Designing a minibinder for ribosomal protein S18-alanine N-acetyltransferase

A loop tryptophan is the most distinctive residue of this site on the bacterial ribosomal protein S18-alanine N-acetyltransferase, our target. The site also takes in a largely hydrophobic helical patch and strands bearing charged and aromatic side chains. All structures and outcomes here are computed predictions, and real binding may differ.

Target sequence: MPSDNLAFAELTADHLHDVLHIERDSFADPWSLSAFRNFIVLYRTSWVALLDKKVAGYLVTQWVLDEVHILNLATDKSMRRNGVASFLLDFLFERAVRQRMADVYLEVRESNESAKALYRRYGFAELGIRKSYYHDGENALVMHRRVRKTERPEEAEGE

Starting binder: MYEKLKELAREVIAIKRQHGKPFWYMEVRIEDGLFVVELQDEDGKRYEFEAETVEEALEVVREIVQ

The two are predicted to dock like this:
């Protein structure tokens, strides 16, 4: 469950050292500083979760047409059990509803059981597999969720 | 058409992400029955091309990313 001290902010250059620490600790193929810096300036669809003013996690997305693509979602291991990933996902869906987006897609390592469990809890379903997608040859599981309920847009509005 | 355009965008993102860094800029659209793709990579290099099918467009993208 989320902590009372969680807050979100746009991911900016001031966050990058903390974000890169989490990224390098979380992924075998971490993004570089320059990739993060350039991407966040151009798209402005990335956020951090702050726990007691410290970066506890981050979310990087790319929005194209009416689809949201989750590129990176990670949390600081020392701040686990504070609902950081859930907090970021709740925020993402609230924003996606307001912006009338239709679908959310992501790739996750087939072996990453905790991430798969989180995404299933958020209503993502398995769509397919990208073979040998990661540099070490591991497959990616493609997961998908609709932003809105199937019937009417007003039920999907967060405001 | 529109569903194929979304498929194209999704696959372009996936292909580029497999090679480490996302495109700085990406636009896909349909003009006169063709898929039109505009991209800019992390080095600032720009690409613009047309394709009749999603498969044709993705072959070009794969050449771009090596």
């Amino acid at each position: 469950m989320p902590s009372d001290n969680l807050a979100f902010a746009e991911l900016t250059a001031d966050h990058l050292h903390d974000v890169l620490h989490i990224e390098r600790d979380s992924f075998a193929d971490p993004w570089s500083l320059s990739a993060f810096r350039n991407f966040i300036v151009l798209y402005r669809t990335s956020w951090v979760a702050l726990l007691d003013k410290k970066v506890a996690g981050y979310l990087v997305t790319q929005w194209v047409l009416d689809e949201v693509h989750i590129l990176n979602l990670a949390t600081d291991k020392s701040m686990r059990r504070n609902g950081v990933a859930s907090f970021l996902l709740d925020f993402l869906f609230e924003r996606a509803v307001r912006q009338r987006m239709a679908d959310v897609y992501l790739e996750v390592r087939e072996s990453n059981e905790s991430a798969k469990a989180l995404y299933r809890r958020y209503g993502f379903a398995e769509l397919g597999i990208r073979k040998s997608y990661y540099h070490d040859g591991e497959n990616a599981l493609v997961m998908h969720r609709r932003v809105r309920k199937t019937e009417r847009p007003e039920e999907a509005e967060g405001e | 058409m529109y569903e194929k355009l979304k498929e194209l965008a999704r696959e372009v993102i996936a292909i580029k992400r497999q090679h480490g860094k996302p495109f700085w800029y990406m636009e896909v659209r349909i003009e006169d029955g063709l898929f039109v793709v505009e991209l800019q990579d992390e080095d600032g290099k720009r690409y613009e091309f047309e394709a009749e099918t999603v498969e044709e467009a993705l072959e070009v993208v794969r050449e771009i990313v090596q």

The 66-residue binder meets the target through its first helix, the following loop and its first strand. Each candidate makes one binder mutation in the current lead, initially the starting design.

We begin with Y25R, in the binder's first strand, where tyrosine grazes target Y43. I'd call it neutral for predicted binding. Arginine makes similarly faint contact, suggesting that neither side chain contributes much here. Elsewhere, binder R10 sits closer against target E67, while binder F23 loses a backbone hydrogen bond to target Y43. The tyrosine stays.

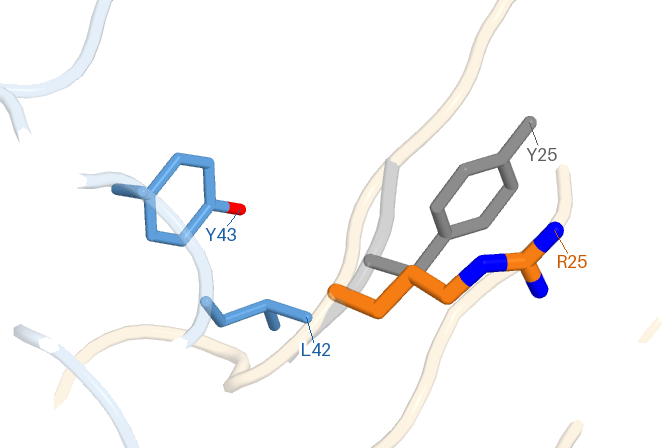
Y25R beside target L42 and Y43, with the old side chain gray, the new one orange and target residues blue. Only one of the repeated predictions is pictured each time, with dashes for its possible hydrogen bonds; a bond that most other predictions lack is treated as absent in the text.

Y2F removes a hydroxyl from a helix residue that brushes target L65 and D66. Introduced into the current lead, it produces no net change in predicted binding. Phenylalanine finds no lasting contact, although binder G20 gains a backbone hydrogen bond to target W31. The hydroxyl seems dispensable, and the lead is unchanged.

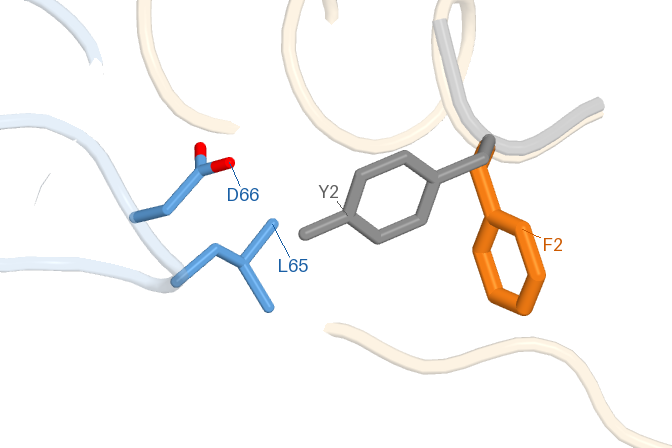
Y2F with target L65 and D66.

M26Q replaces a strand methionine that rests on target V64. With it in place, modelled binding is stronger than for the current lead. Glutamine lies against target Q62 and forms a backbone hydrogen bond with target Y43, so a polar group may suit this spot. The binder's loop also rearranges its contacts, with F23 taking over target A35 and F39 from K21 and P22. M26Q is carried forward.

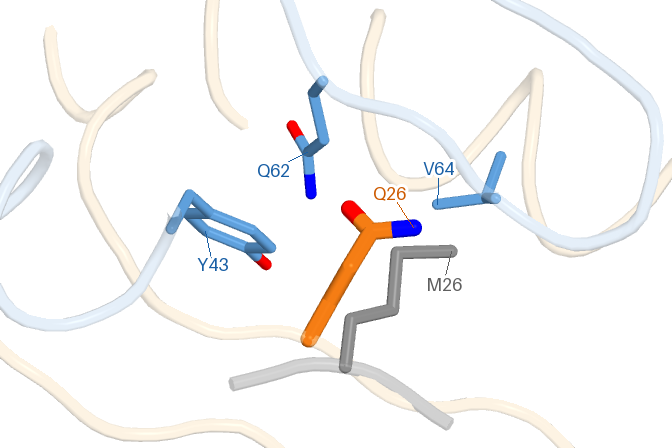
M26Q with target Y43, Q62 and V64.

A14F enlarges a helix alanine that touches target R130 and shares a backbone hydrogen bond with target Y133. I'd call it a loser for predicted binding. The ring keeps both contacts and adds target E107, but probably crowds a close approach between helix and target. We keep alanine.

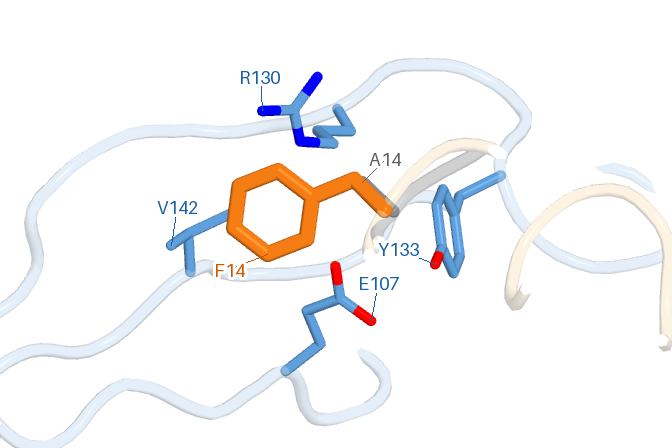
A14F among target E107, R130, Y133 and V142.

A14Q puts a polar side chain in place of that same alanine, beside target R130 and Y133. Introduced into the current lead, it produces a large loss in computed binding. Glutamine hydrogen-bonds to target E107, but the backbone bond to Y133 disappears. Both larger residues fare worse, suggesting that space is tight, so alanine remains.

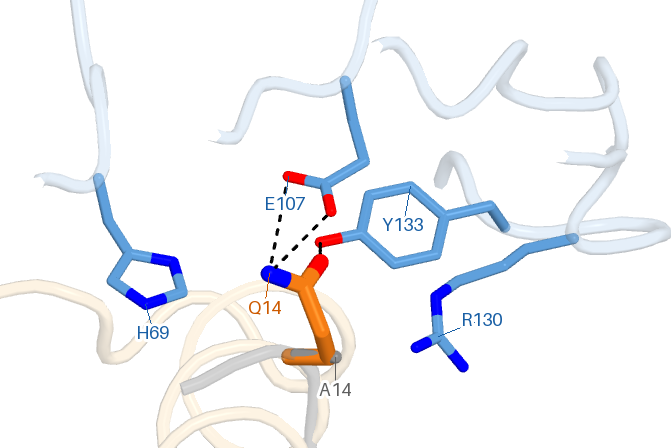
A14Q among target H69, E107, R130 and Y133.

E11L replaces the helix glutamate that forms a salt bridge with target R130. With leucine in place, predicted binding is weaker than for the current lead. Leucine only skims the arginine and cannot complement its charge, which likely explains the loss. Glutamate is retained.

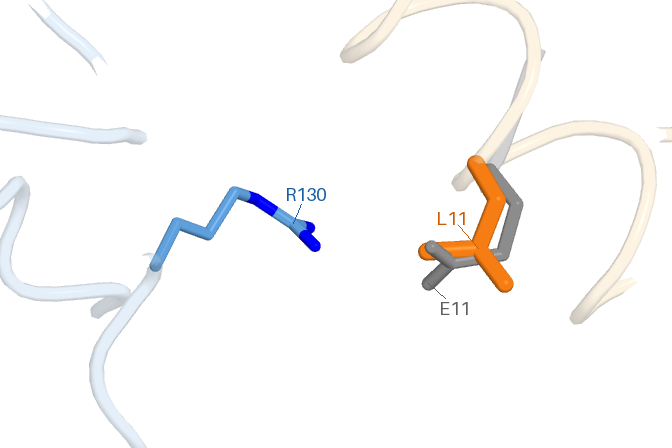
E11L opposite target R130.

Y25R now returns in a binder containing Q26, where the tyrosine lightly touches target L42 and Y43. This time I'd call it a winner for predicted binding. Arginine merely brushes L42, while binder F23 gains contact with target N38. The benefit may be indirect, and it shows that a mutation's effect can depend on its neighbors. R25 joins the lead.

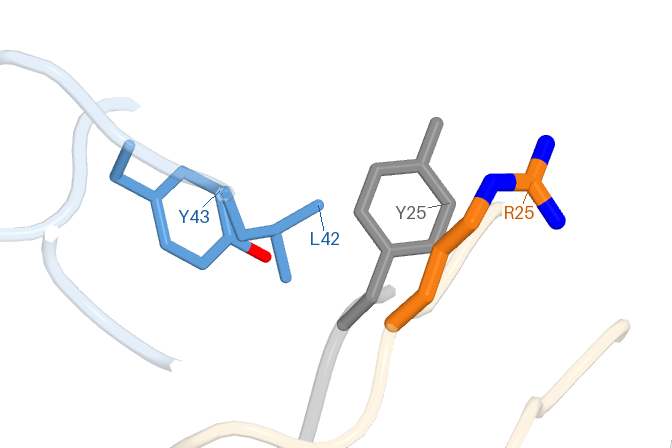
Y25R beside target L42 and Y43.

F23M changes the loop residue lying across A35, N38 and F39 of the target's helical patch. Introduced into the current lead, it produces a gain in modelled binding. Methionine touches the same residues, so the contacts alone do not explain this; perhaps a flexible chain fits the surface better than a rigid ring. We adopt M23.

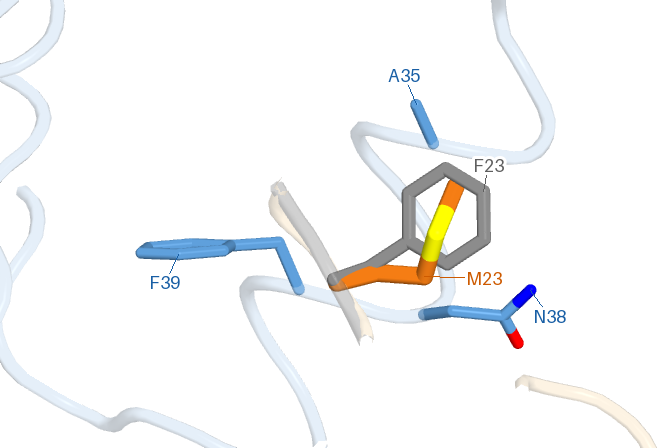
F23M against target A35, N38 and F39.

Q26T shortens the strand glutamine, which in the current lead only grazes target Y43 and Q62. With threonine in place, binding is expected to be weaker. It retains faint contact with Y43 but none with Q62. Since glutamine outperforms both methionine and threonine, reach and polarity may both matter, though contacts this light are thin evidence. Glutamine stays.

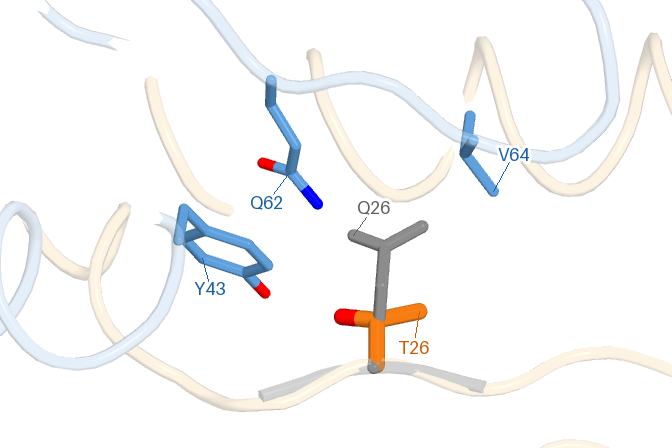
Q26T with target Y43, Q62 and V64.

R10K alters a helix arginine that forms a salt bridge with target E67, lies against target H69 and Y105, and hydrogen-bonds to Y105. I'd call it a loser for predicted binding. Lysine still touches both rings but makes neither polar interaction. Charge alone seems insufficient without arginine's longer reach and broad guanidinium group, so we keep R10.

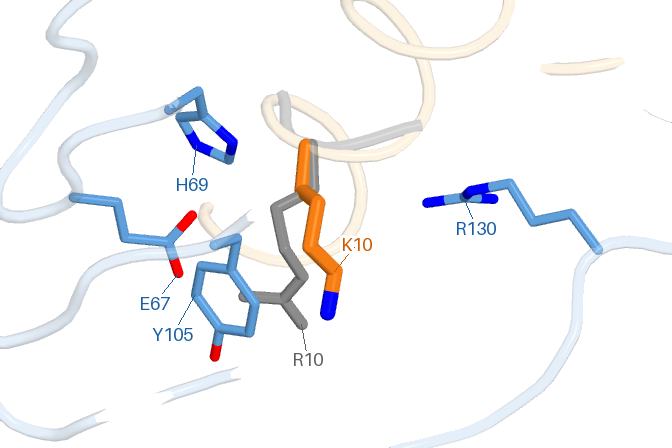
R10K among target E67, H69, Y105 and R130.

R10M substitutes an uncharged chain for that arginine, amid target E67, H69 and Y105. Introduced into the current lead, it produces a large drop in predicted binding. Like lysine, methionine keeps only the ring contacts. It probably fares worse because it also removes the positive charge near E67. Arginine remains.

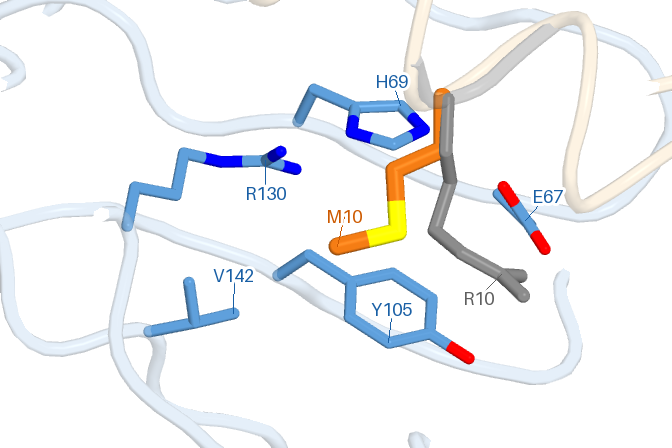
R10M among target E67, H69, Y105, R130 and V142.

K16R changes a helix lysine in marginal contact with target Y43 and Q62. With it in place, computed binding is about the same as for the current lead. Arginine hydrogen-bonds to Q62, and binder W24 gains a backbone bond to Y43. Such bonds may do little more than replace bonds to water. The mutation is not kept.

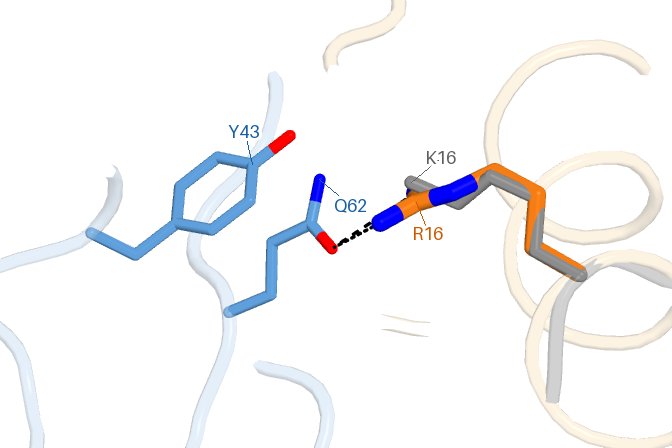
K16R near target Y43 and Q62.

R17M replaces a helix arginine that rests on target L71, hydrogen-bonds to its backbone and forms a salt bridge with target E107. I'd call it a winner for predicted binding. Methionine gives up both polar interactions and nestles against target W31 and L71. Covering these hydrophobic residues is plausibly worth more than a salt bridge that requires stripping water from charged groups. M17 is carried forward.

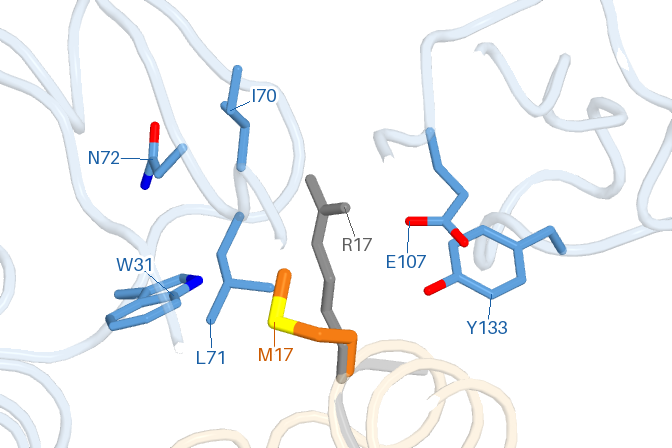
R17M among target W31, I70, L71, N72, E107 and Y133.

P22V replaces the loop proline that sits on target W31 and F39. Introduced into the current lead, it leaves modelled binding about the same. Valine covers the same rings, suggesting that a compact nonpolar group matters more than proline's rigidity. The lead keeps proline.

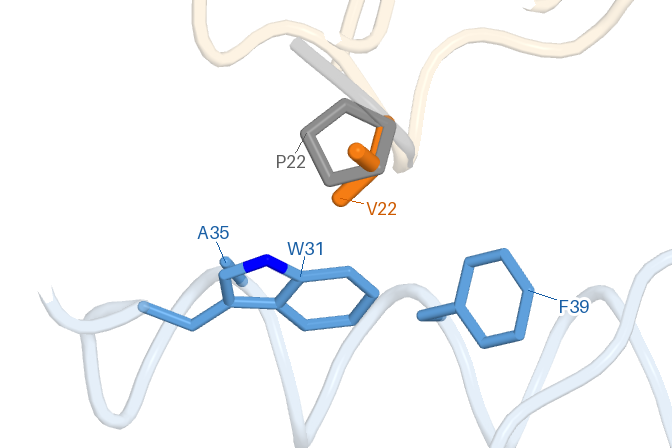
P22V with target W31, A35 and F39.

Y2W enlarges the helix tyrosine that brushes target L65 and D66. With it in place, predicted binding is comparable to that of the current lead. Tryptophan settles against L65, but all three aromatic residues perform alike, so this position is probably peripheral. Tyrosine stays.

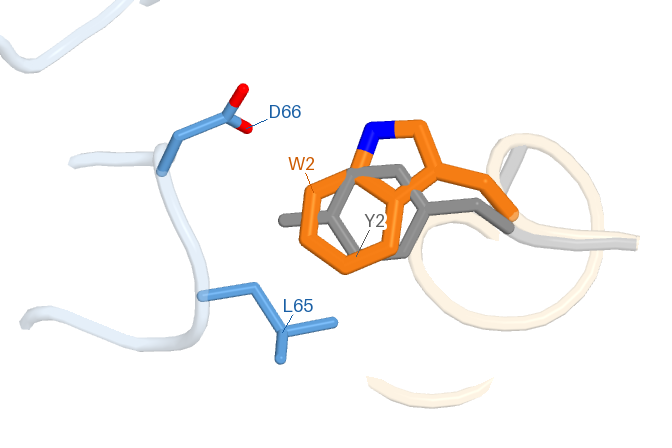
Y2W with target L65 and D66.

K6L replaces a helix lysine that lies along target L65 and E67 and forms a salt bridge with target D66. I'd call it a heavy loser for predicted binding. Leucine preserves the packing but loses the salt bridge, likely leaving this acidic stretch short of a countercharge. Lysine is retained.

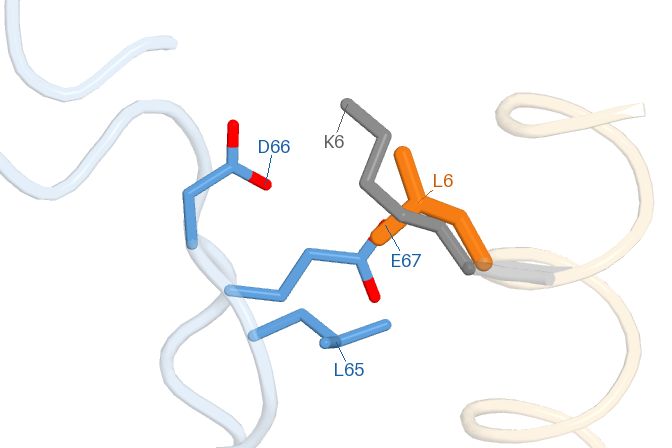
K6L beside target L65, D66 and E67.

The best design overall combines M26Q, Y25R, F23M and R17M. It has a confidently modelled interface and is predicted to bind far better than the starting binder.

Final binder: MYEKLKELAREVIAIKMQHGKPMWRQEVRIEDGLFVVELQDEDGKRYEFEAETVEEALEVVREIVQ

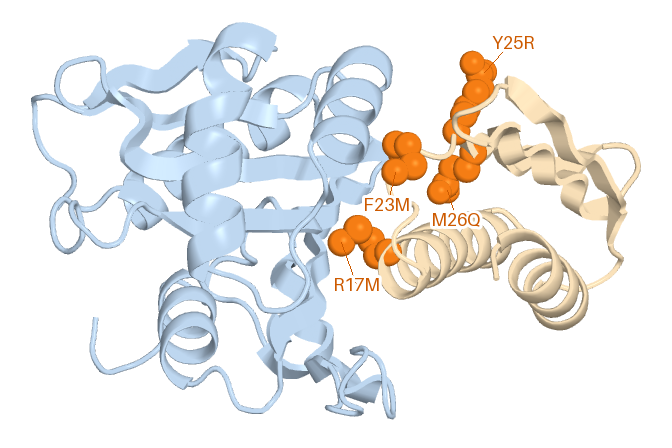
The final complex, with the target pale blue, the binder pale orange and side chains that differ from the start as orange spheres.

The predictions favor a helix with matched charges: binder K6 for target D66, binder R10 for target E67 and Y105, and binder E11 for target R130. Binder position 14 is best kept small, while binder L5, A9 and I13 supply nonpolar contact around target V64 and L65, though these were not varied.

Toward target W31, L71 and the helical patch, the predictions favor nonpolar side chains: methionine at binder positions 17 and 23, and proline or valine at 22. They also prefer binder Q26, despite its faint contacts, and with it R25, which ends up against target L42. They argue against adding bulk at 14, removing the charges at 6, 10 or 11, or shortening R10 to lysine.